Scientist: The target is a bacterial coenzyme Q-binding protein COQ10 START domain-containing protein.

Target sequence: MKVYRLNRRQQLPIGLREAWPFFSTPNNLQSITPHFLKFRITSNVPDEIHSGLIITYRIAAVAGIPMTWVTEIKHVEPPFRFVDEQRIGPFRFWYHEHRFRETEGGIEMEDTVHYVMPLGWVGRFVHAVFIRARLEAIFDFRRDYLDRLWRSREQPAAVSGPHQPDFSATSM

Starting minibinder sequence: LKGNYTPSEEFVLLSVIDMFDALPSKAAQRAFIDMMLARGARSEMTPRGQLAFDDLIEDLEERHRARN

Modelled complex:
């Protein structure tokens, strides 16, 4: 049984107080997921995750064929960490750890995925030819979207002299 | 046949079929099937995995025969 690993790190120019609410809100997952996956949450979800939360999605991972993915949220440690684990879905095993830590320029966001393909070497073949590249593309889309979202918001509310009332930074 | 696969098995089987259908020629499809059979993958699988593999190969052979 081969356990694959994908790790991504990304610097974001926001604090933990802005990052955590964004990533811990299940409905925000759709905006960071590529359109070709046709991702849609189908279960009732709260405004913020908690350990033991079950989330069900529809996702078109292969050739537009819709599949159900059932996730359990685990190990929620606000504002630093949570895990999503597949309970039913396209992988034999899928364990996605999200970590956030403060840096001088904002935060570092780290995604670590451990996953297993079914059907022995047939699964490993499909992974080598197709699945690895698709996973990389999904995380590239996520990275690029988040870079656009928050790099355009690098103007801190407290920096502008005459615009330093207790005011709305555009997207705090 | 639908009841015989887990969601993850079905995902891999459908991925192989999709890749197979996208191959550029009948000769490429023949080489693909031959590669899968030559790897000895069947003997390394559980009995359930062997049934799924045999179903896949049968489906690929039918698709190959149907291609012009």
């Amino acid at each position: 049984m081969k356990v694959y690993r994908l790790n991504r790190r990304q610097q974001l120019p926001i604090g933990l107080r802005e990052a955590w609410p964004f990533f811990s809100t299940p409905n925000n997952l759709q905006s960071i997921t590529p359109h070709f996956l046709k991702f849609r949450i189908t279960s009732n979800v709260p405004d913020e995750i908690h350990s033991g939360l079950i989330i069900t999605y529809r996702i078109a991972a292969v050739a537009g064929i819709p599949m159900t993915w059932v996730t359990e949220i685990k190990h929620v440690e606000p504002p630093f960490r949570f895990v999503d684990e597949q309970r039913i879905g396209p992988f034999r095993f899928w364990y996605h750890e999200h970590r956030f830590r403060e840096t001088e320029g904002g935060i570092e966001m780290e995604d670590t995925v451990h996953y297993v393909m079914p059907l022995g070497w047939v699964g490993r073949f499909v992974h080598a030819v197709f699945i690895r590249a698709r996973l990389e593309a999904i995380f590239d889309f996520r990275r690029d979207y988040l870079d656009r979202l928050w790099r355009s918001r690098e103007q801190p509310a407290a920096v502008s002299g005459p615009h330093q009332p207790d005011f709305s930074a555009t997207s705090m | 046949l639908k009841g015989n696969y887990t969601p993850s098995e079905e995902f891999v089987l459908l991925s192989v079929i999709d890749m197979f259908d996208a191959l550029p020629s009948k000769a490429a499809q023949r080489a693909f099937i031959d590669m899968m059979l030559a790897r000895g993958a069947r003997s390394e699988m559980t009995p359930r995995g062997q049934l799924a593999f045999d179903d896949l190969i049968e489906d690929l052979e039918e698709r190959h025969r149907a291609r012009n």

Colleague: All structures and effects of sequence changes here are computed predictions, not measurements.

Scientist: The starting design is our template. What does Glu9Pro do in the binder's first helix, where the glutamate rests against the target's Leu119?

Colleague: This mutant is predicted to bind much worse, and it cannot be placed reliably on the target. Proline lacks a backbone amide hydrogen and restricts the chain, so it may distort this part of the helix.

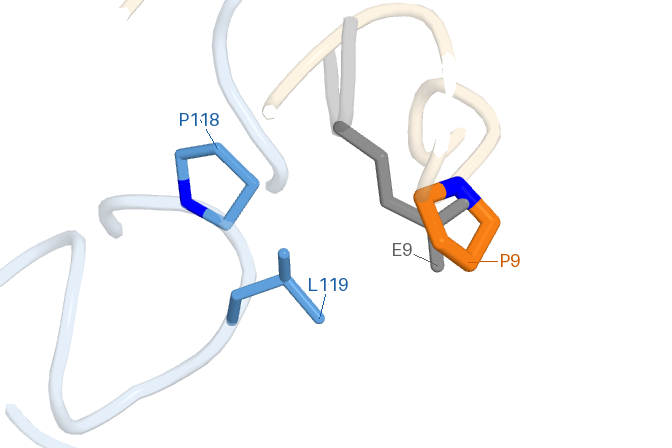
Glu9Pro is shown with the old side chain in gray, the new one in orange, and the target's Pro118 and Leu119 in blue. Throughout, dashed lines are the polar contacts of just the one model drawn; only those that persist from model to model count as bonds in the text.

Scientist: And Glu9Leu, at that same position beside the target's Leu119?

Colleague: It is expected to be a weaker binder, so Glu9 stays. Leucine still touches Leu119, and the contacts don't explain the loss. One possibility is that glutamate's negative charge helps stabilize the beginning of the helix.

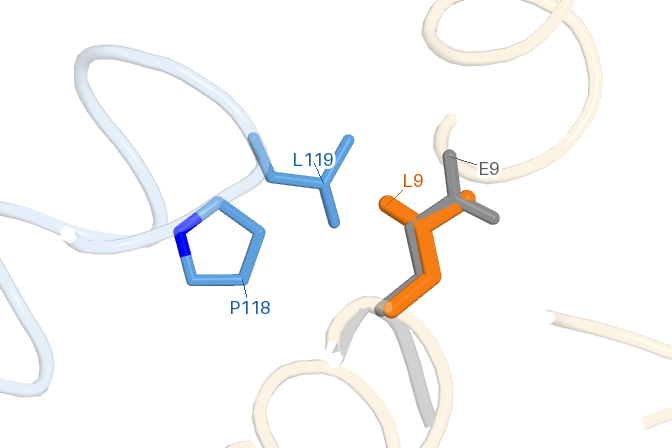
Glu9Leu is shown beside the target's Pro118 and Leu119.

Scientist: Farther along that helix, Asp18 touches the target's Ala63. How does Asp18Ala fare?

Colleague: It is predicted to bind much better and becomes the template. The alanine only grazes the target's Val62. Elsewhere, binder Val12 gains target Val126 and binder Phe53 gains target Trp121, while binder Met36 and Met45 lose target Val122. The likely benefit is removing a charge from beside a nonpolar surface, where it is costly to shed water.

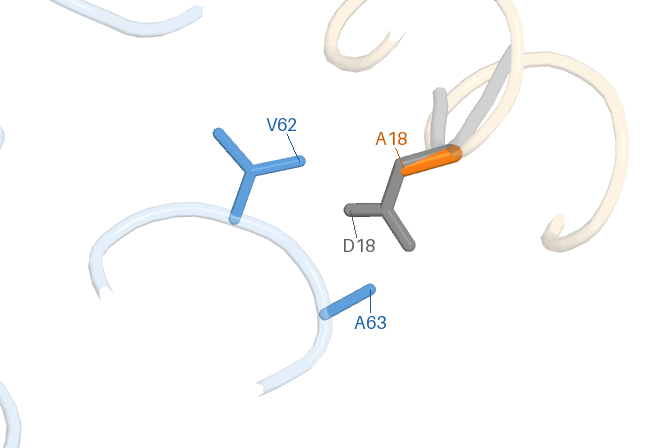
Asp18Ala is shown with the target's Val62 and Ala63.

Scientist: What about Glu9Arg, Val12Ile and Ala18Leu together?

Colleague: Glu9 meets the target's Leu119, Ala18 brushes its Val62, and Val12 nestles among its Pro118, Leu119, Val122, Gly123 and Val126. The mutant is expected to be a much weaker binder, with no dependable bound structure. Extra bulk at the enclosed position 12 could be responsible, but the three effects can't be separated.

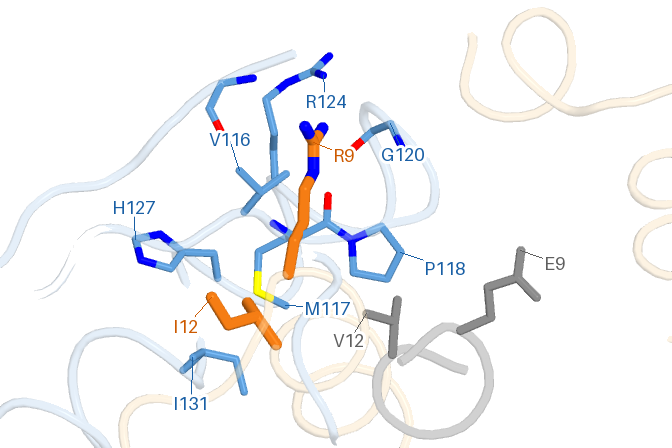
Val12Ile and Glu9Arg are laid onto the template's pose, with target residues including Met117, Pro118, Gly120 and Arg124.

Scientist: Suppose we combine Glu9Asp and Val12Trp with Arg39Tyr, in the second helix, where the arginine lies against the target's Trp121.

Colleague: Predicted binding is much worse, and no convincing complex emerges. Tryptophan is probably too large for the space valine fills, though either accompanying edit could contribute.

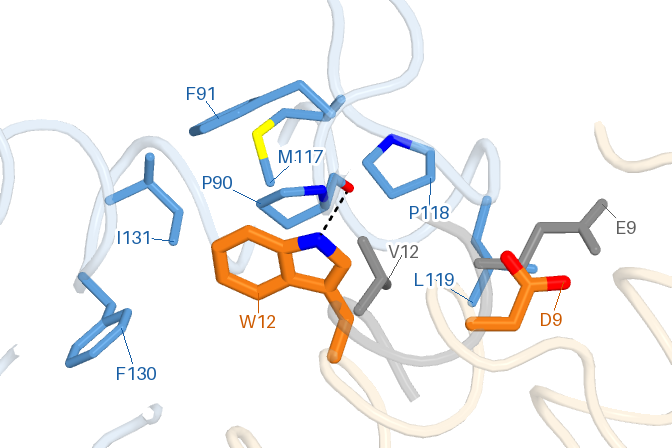
Val12Trp and Glu9Asp appear with target residues including Pro90, Phe91, Pro118, Leu119 and Phe130.

Scientist: What happens with Phe11Val, Ala18Ser and Ala52Gly?

Colleague: Phe11, in the first helix, contacts the target's Ala61, Val62, Met67, Pro90 and Ile131. Ala18 just reaches the target's Val62, and Ala52, in the third helix, skims its Leu119. This mutant is expected to be a stronger binder, and all three edits enter the template.

Val11 keeps Val62, Met67 and Pro90, while Ser18 and Gly52 make no lasting contact. Binder Ser43 gains target Trp121, and binder Pro7 loses target Ile88. A smaller residue at 11 may let the helix settle more comfortably, but no single edit can take the credit.

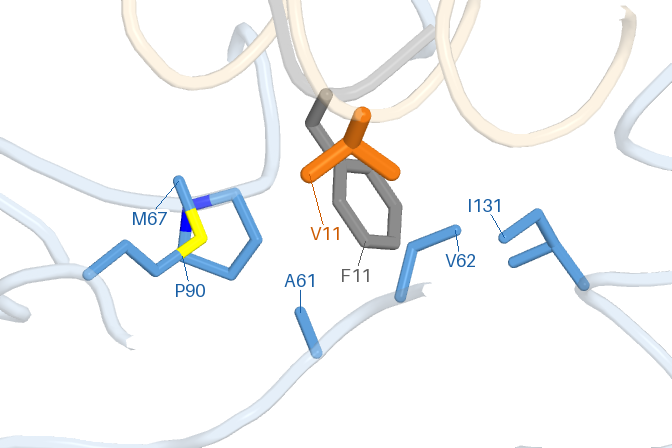
Phe11Val is shown among the target's Ala61, Val62, Met67, Pro90 and Ile131.

Scientist: The target's Trp121 lightly touches binder Gly40 in the second helix, and contacts Ser43 and Met45 in the following loop. How about Gly40Leu, Ser43Glu and Met45Ile?

Colleague: That mutant is predicted to bind much worse. Glu43 keeps the tryptophan contact and forms a salt bridge with the target's Arg124, but Leu40 and Ile45 hardly reach the ring. Losing methionine's packing, or glycine's flexibility near the helix end, may outweigh the new charge pair.

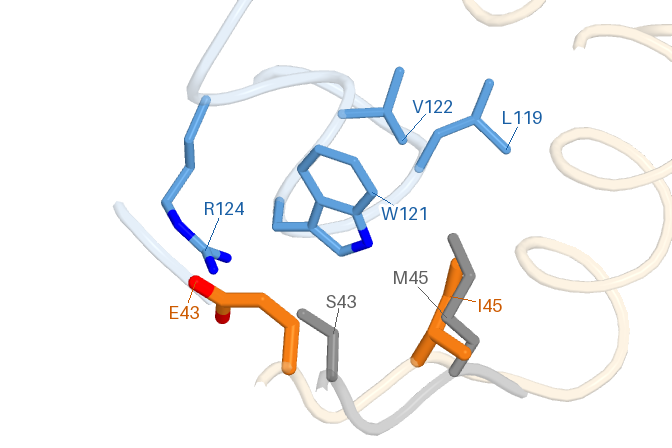
Ser43Glu and Met45Ile are shown with the target's Leu119, Trp121, Val122 and Arg124.

Scientist: And Arg39Ile alone, replacing the arginine that lies on the target's Trp121?

Colleague: Predicted binding is about the same, so the template keeps arginine. Isoleucine also rests on the ring, suggesting that this contact depends on the side chain's carbon portion more than its charge.

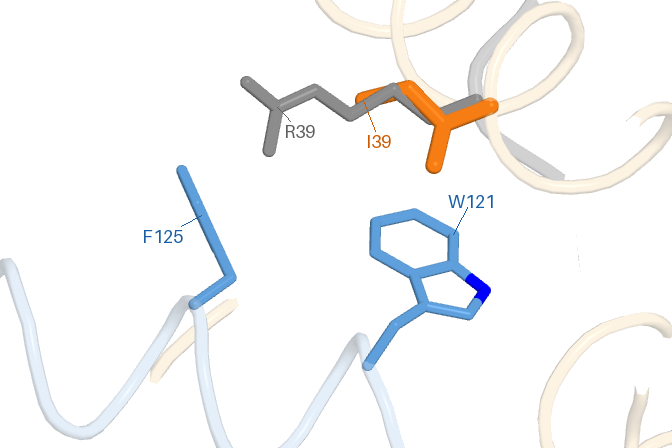
Arg39Ile appears beside the target's Trp121 and Phe125.

Scientist: In the template's first helix, Leu14 touches the target's Val62. What does Leu14Asp do?

Colleague: We expect a much weaker binder, and its position on the target is uncertain. Aspartate would put a charge against a hydrophobic side chain, and it favors helices less than leucine does. Either could account for the loss.

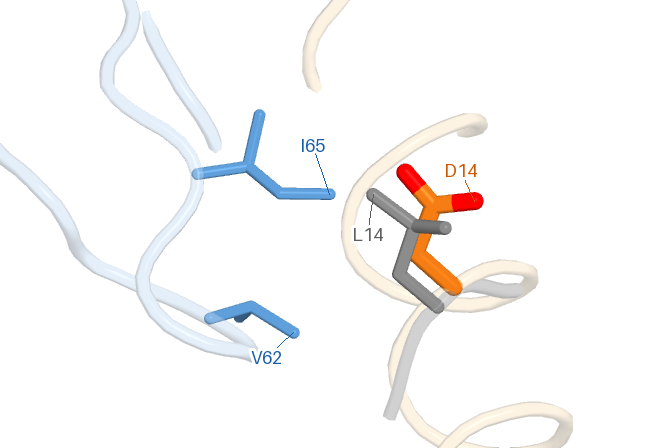
Leu14Asp is shown near the target's Val62 and Ile65.

Scientist: How do Glu9Arg, Val12Arg and Leu14Ala behave together?

Colleague: Glu9 now touches the target's Pro118 and Leu119, Val12 occupies the hollow between those residues and the target's helix, and Leu14 meets its Val62. The mutant is predicted to bind much worse, without a trustworthy bound arrangement. Burying a long, charged arginine at 12 is a plausible cause, although that edit isn't isolated.

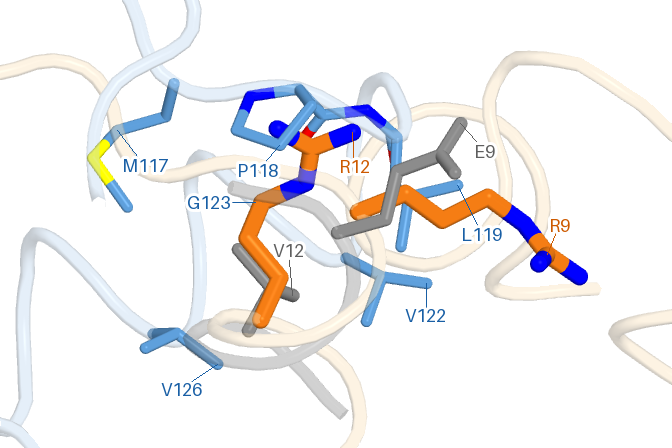
Val12Arg and Glu9Arg are laid onto the template's pose near the target's Pro118, Leu119, Val122 and Val126.

Scientist: Ser15, in the first helix, sits against the target's Val126 and Phe130, while binder Arg39 and Ser43 meet its Trp121. What about Ser15Thr, Arg39Ile and Ser43Thr?

Colleague: This is expected to bind about as well as the template, which stays unchanged. Each new residue keeps its predecessor's partners, though binder Phe53 loses target Val122. Both serine sites seem to have room for an extra methyl group.

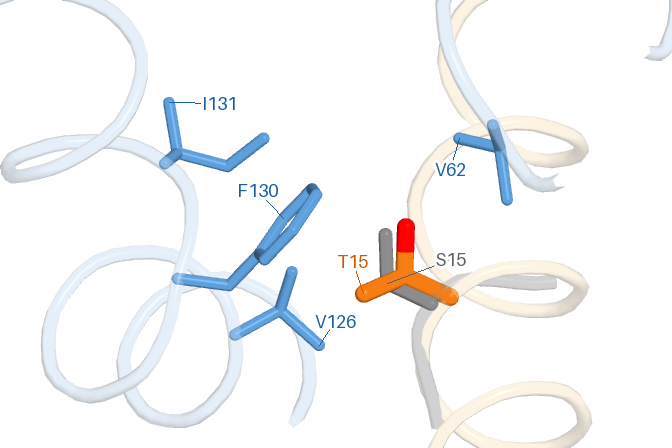
Ser15Thr is shown with the target's Val62, Val126, Phe130 and Ile131.

Scientist: What if the edits are Ser8Tyr, Ser15Ile and Phe32Val?

Colleague: Ser8, early in the first helix, makes a backbone-to-backbone hydrogen bond with the target's Gly89 and tucks against its Pro90, Phe91 and Pro118. Ser15 meets target Val126 and Phe130, and Phe32, in the second helix, meets target Phe125. Binding is predicted to be much worse, and no reliable complex forms in the model. Tyrosine might force the bonded backbones apart, but crowding at 15 or lost aromatic packing at 32 could also matter.

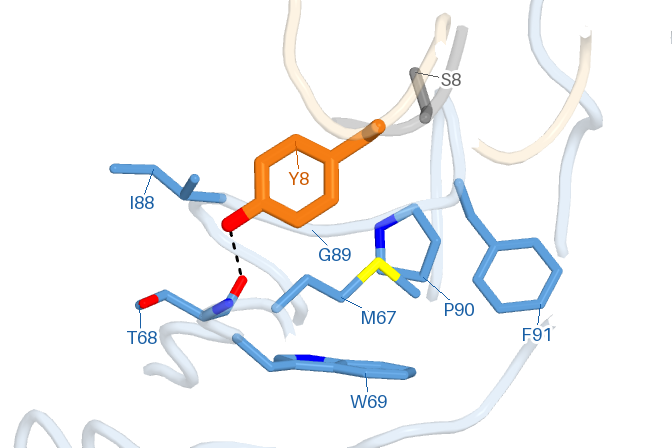
Ser8Tyr appears with target residues including Met67, Trp69, Gly89, Pro90 and Phe91.

Scientist: Met19, in the first helix, spans the target's Phe125, Val126 and Val129. How does Met19Ile fare alongside Arg39Ile and Ser43Thr, both at the target's Trp121?

Colleague: There is essentially no change in predicted binding, and the edits aren't carried forward. Ile19 reaches only Val129, Ile39 and Thr43 stay on Trp121, and binder Phe53 again loses target Val122. Methionine's full reach appears dispensable in this combination.

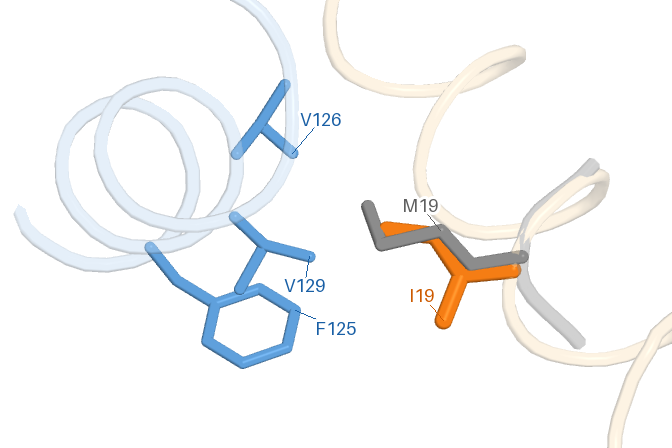
Met19Ile is shown beside the target's Phe125, Val126 and Val129.

Scientist: Consider Glu9Tyr, Ser15Glu and Gly40Arg. The old residues touch the target's Pro118 and Leu119, its Val126 and Phe130, and, faintly, its Trp121, respectively.

Colleague: That is expected to be a much weaker binder, with no placement secure enough to read contacts from. Glutamate at 15 may sit poorly against the hydrophobic helix, though losing Glu9 or Gly40 could hurt too.

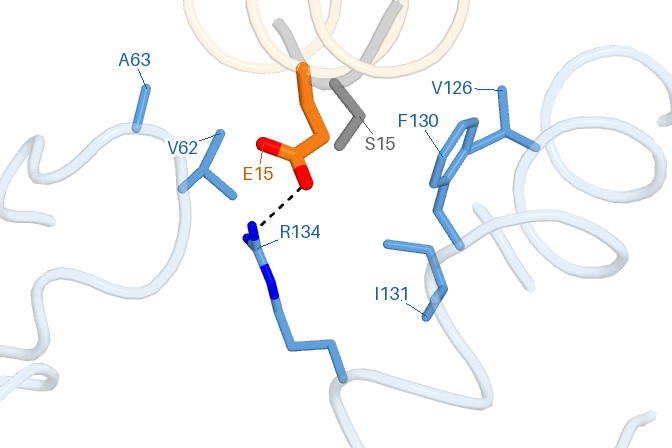
Ser15Glu is shown with target residues including Val62, Val126, Phe130 and Arg134.

Scientist: And Ser15Asp by itself, at that site on the target's Val126 and Phe130?

Colleague: It is predicted to bind worse. Aspartate keeps both neighbors, adds the target's Val62 and forms a salt bridge with its Arg134, while binder Met19 gains target Phe130. Partly burying the charge probably costs more than those interactions return.

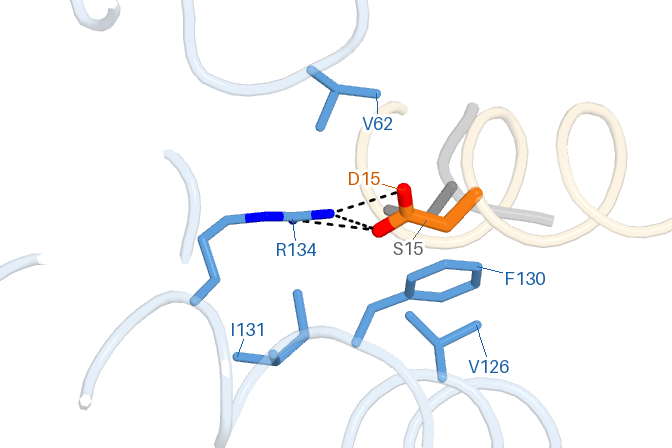
Ser15Asp appears among the target's Val62, Val126, Phe130, Ile131 and Arg134.

Scientist: Gly49, in the binder's third helix, only brushes the target's Leu119. What does Gly49Glu do?

Colleague: The mutant is predicted to bind better and becomes the template. Glu49 lies against the target's Leu119 and Gly120 and hydrogen-bonds to the Gly120 backbone, while binder Phe53 loses target Val122. The carboxylate probably suits this spot just before the target's helix, where backbone amides often lack partners. Replacing glycine may also steady the binder's own helix.

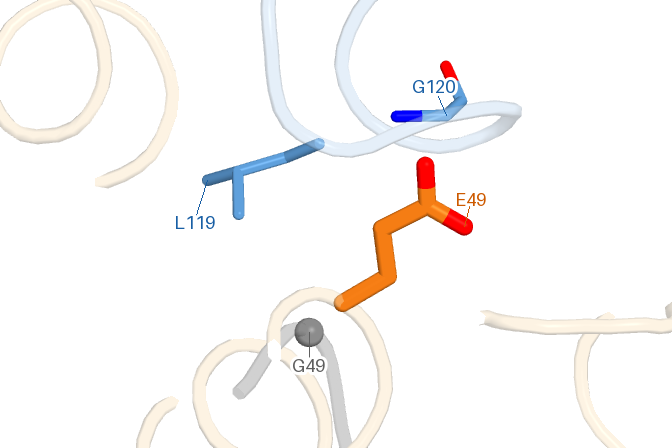
Gly49Glu is shown with the target's Leu119 and Gly120.

Scientist: On that template, how about Arg39Met, where the arginine still meets the target's Trp121?

Colleague: It is expected to be neither a stronger nor a weaker binder, so Arg39 stays. Methionine holds the same contact, as isoleucine does, again suggesting that the charge is optional.

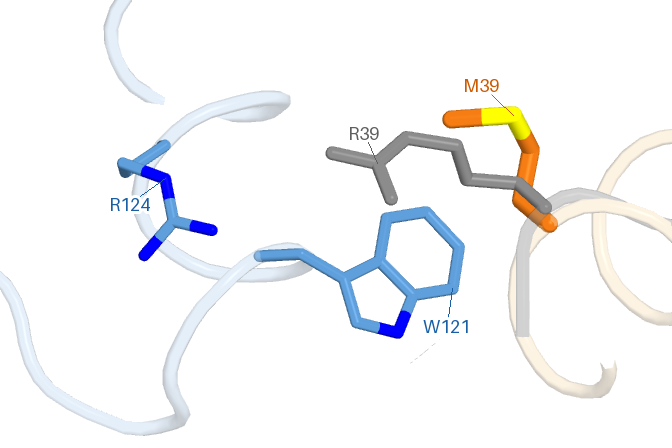
Arg39Met appears near the target's Trp121 and Arg124.

Scientist: Which design ranks highest overall?

Colleague: The one carrying Phe11Val, Asp18Ser (by way of alanine), Gly49Glu and Ala52Gly. It is predicted to bind much better than the start, with a confidently modelled interface.

Its sequence is: LKGNYTPSEEVVLLSVISMFDALPSKAAQRAFIDMMLARGARSEMTPREQLGFDDLIEDLEERHRARN

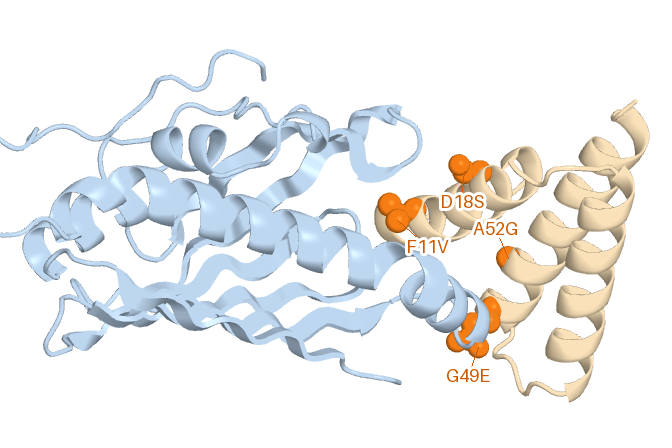
The whole final complex is shown with the target in pale blue, the binder in pale orange, and side chains that differ from the start as orange spheres.

Scientist: So what does this target want from a binder?

Colleague: The predictions favor a first helix with compact, uncharged side chains facing the target's hydrophobic surface. Binder Ser8 sits close enough for a backbone bond to target Gly89, Val11 covers target Val62, Met67 and Pro90, and Val12 fills the hollow beside target Pro118 and Val122. Leucine suits binder position 14, serine or threonine suits 15, and alanine or serine suits 18. Glutamate is favored at 9, over leucine and especially proline, and at 49, where it bonds to the target's backbone.

The rest of the interface centers on the target's aromatic rings. Binder Met19, Phe32 and Met35 cover its Phe125, while binder Met36, Arg39, Ser43, Met45 and Phe53 surround its Trp121. There is some freedom here, with isoleucine tolerated at 19, isoleucine or methionine at 39, and threonine at 43.

The predictions argue against aspartate at binder positions 14, 15 and 18, even when it gains a salt bridge at 15. Larger residues at 8 or 12, and replacements of Gly40 or Met45, also look risky, though that evidence comes only from combined edits.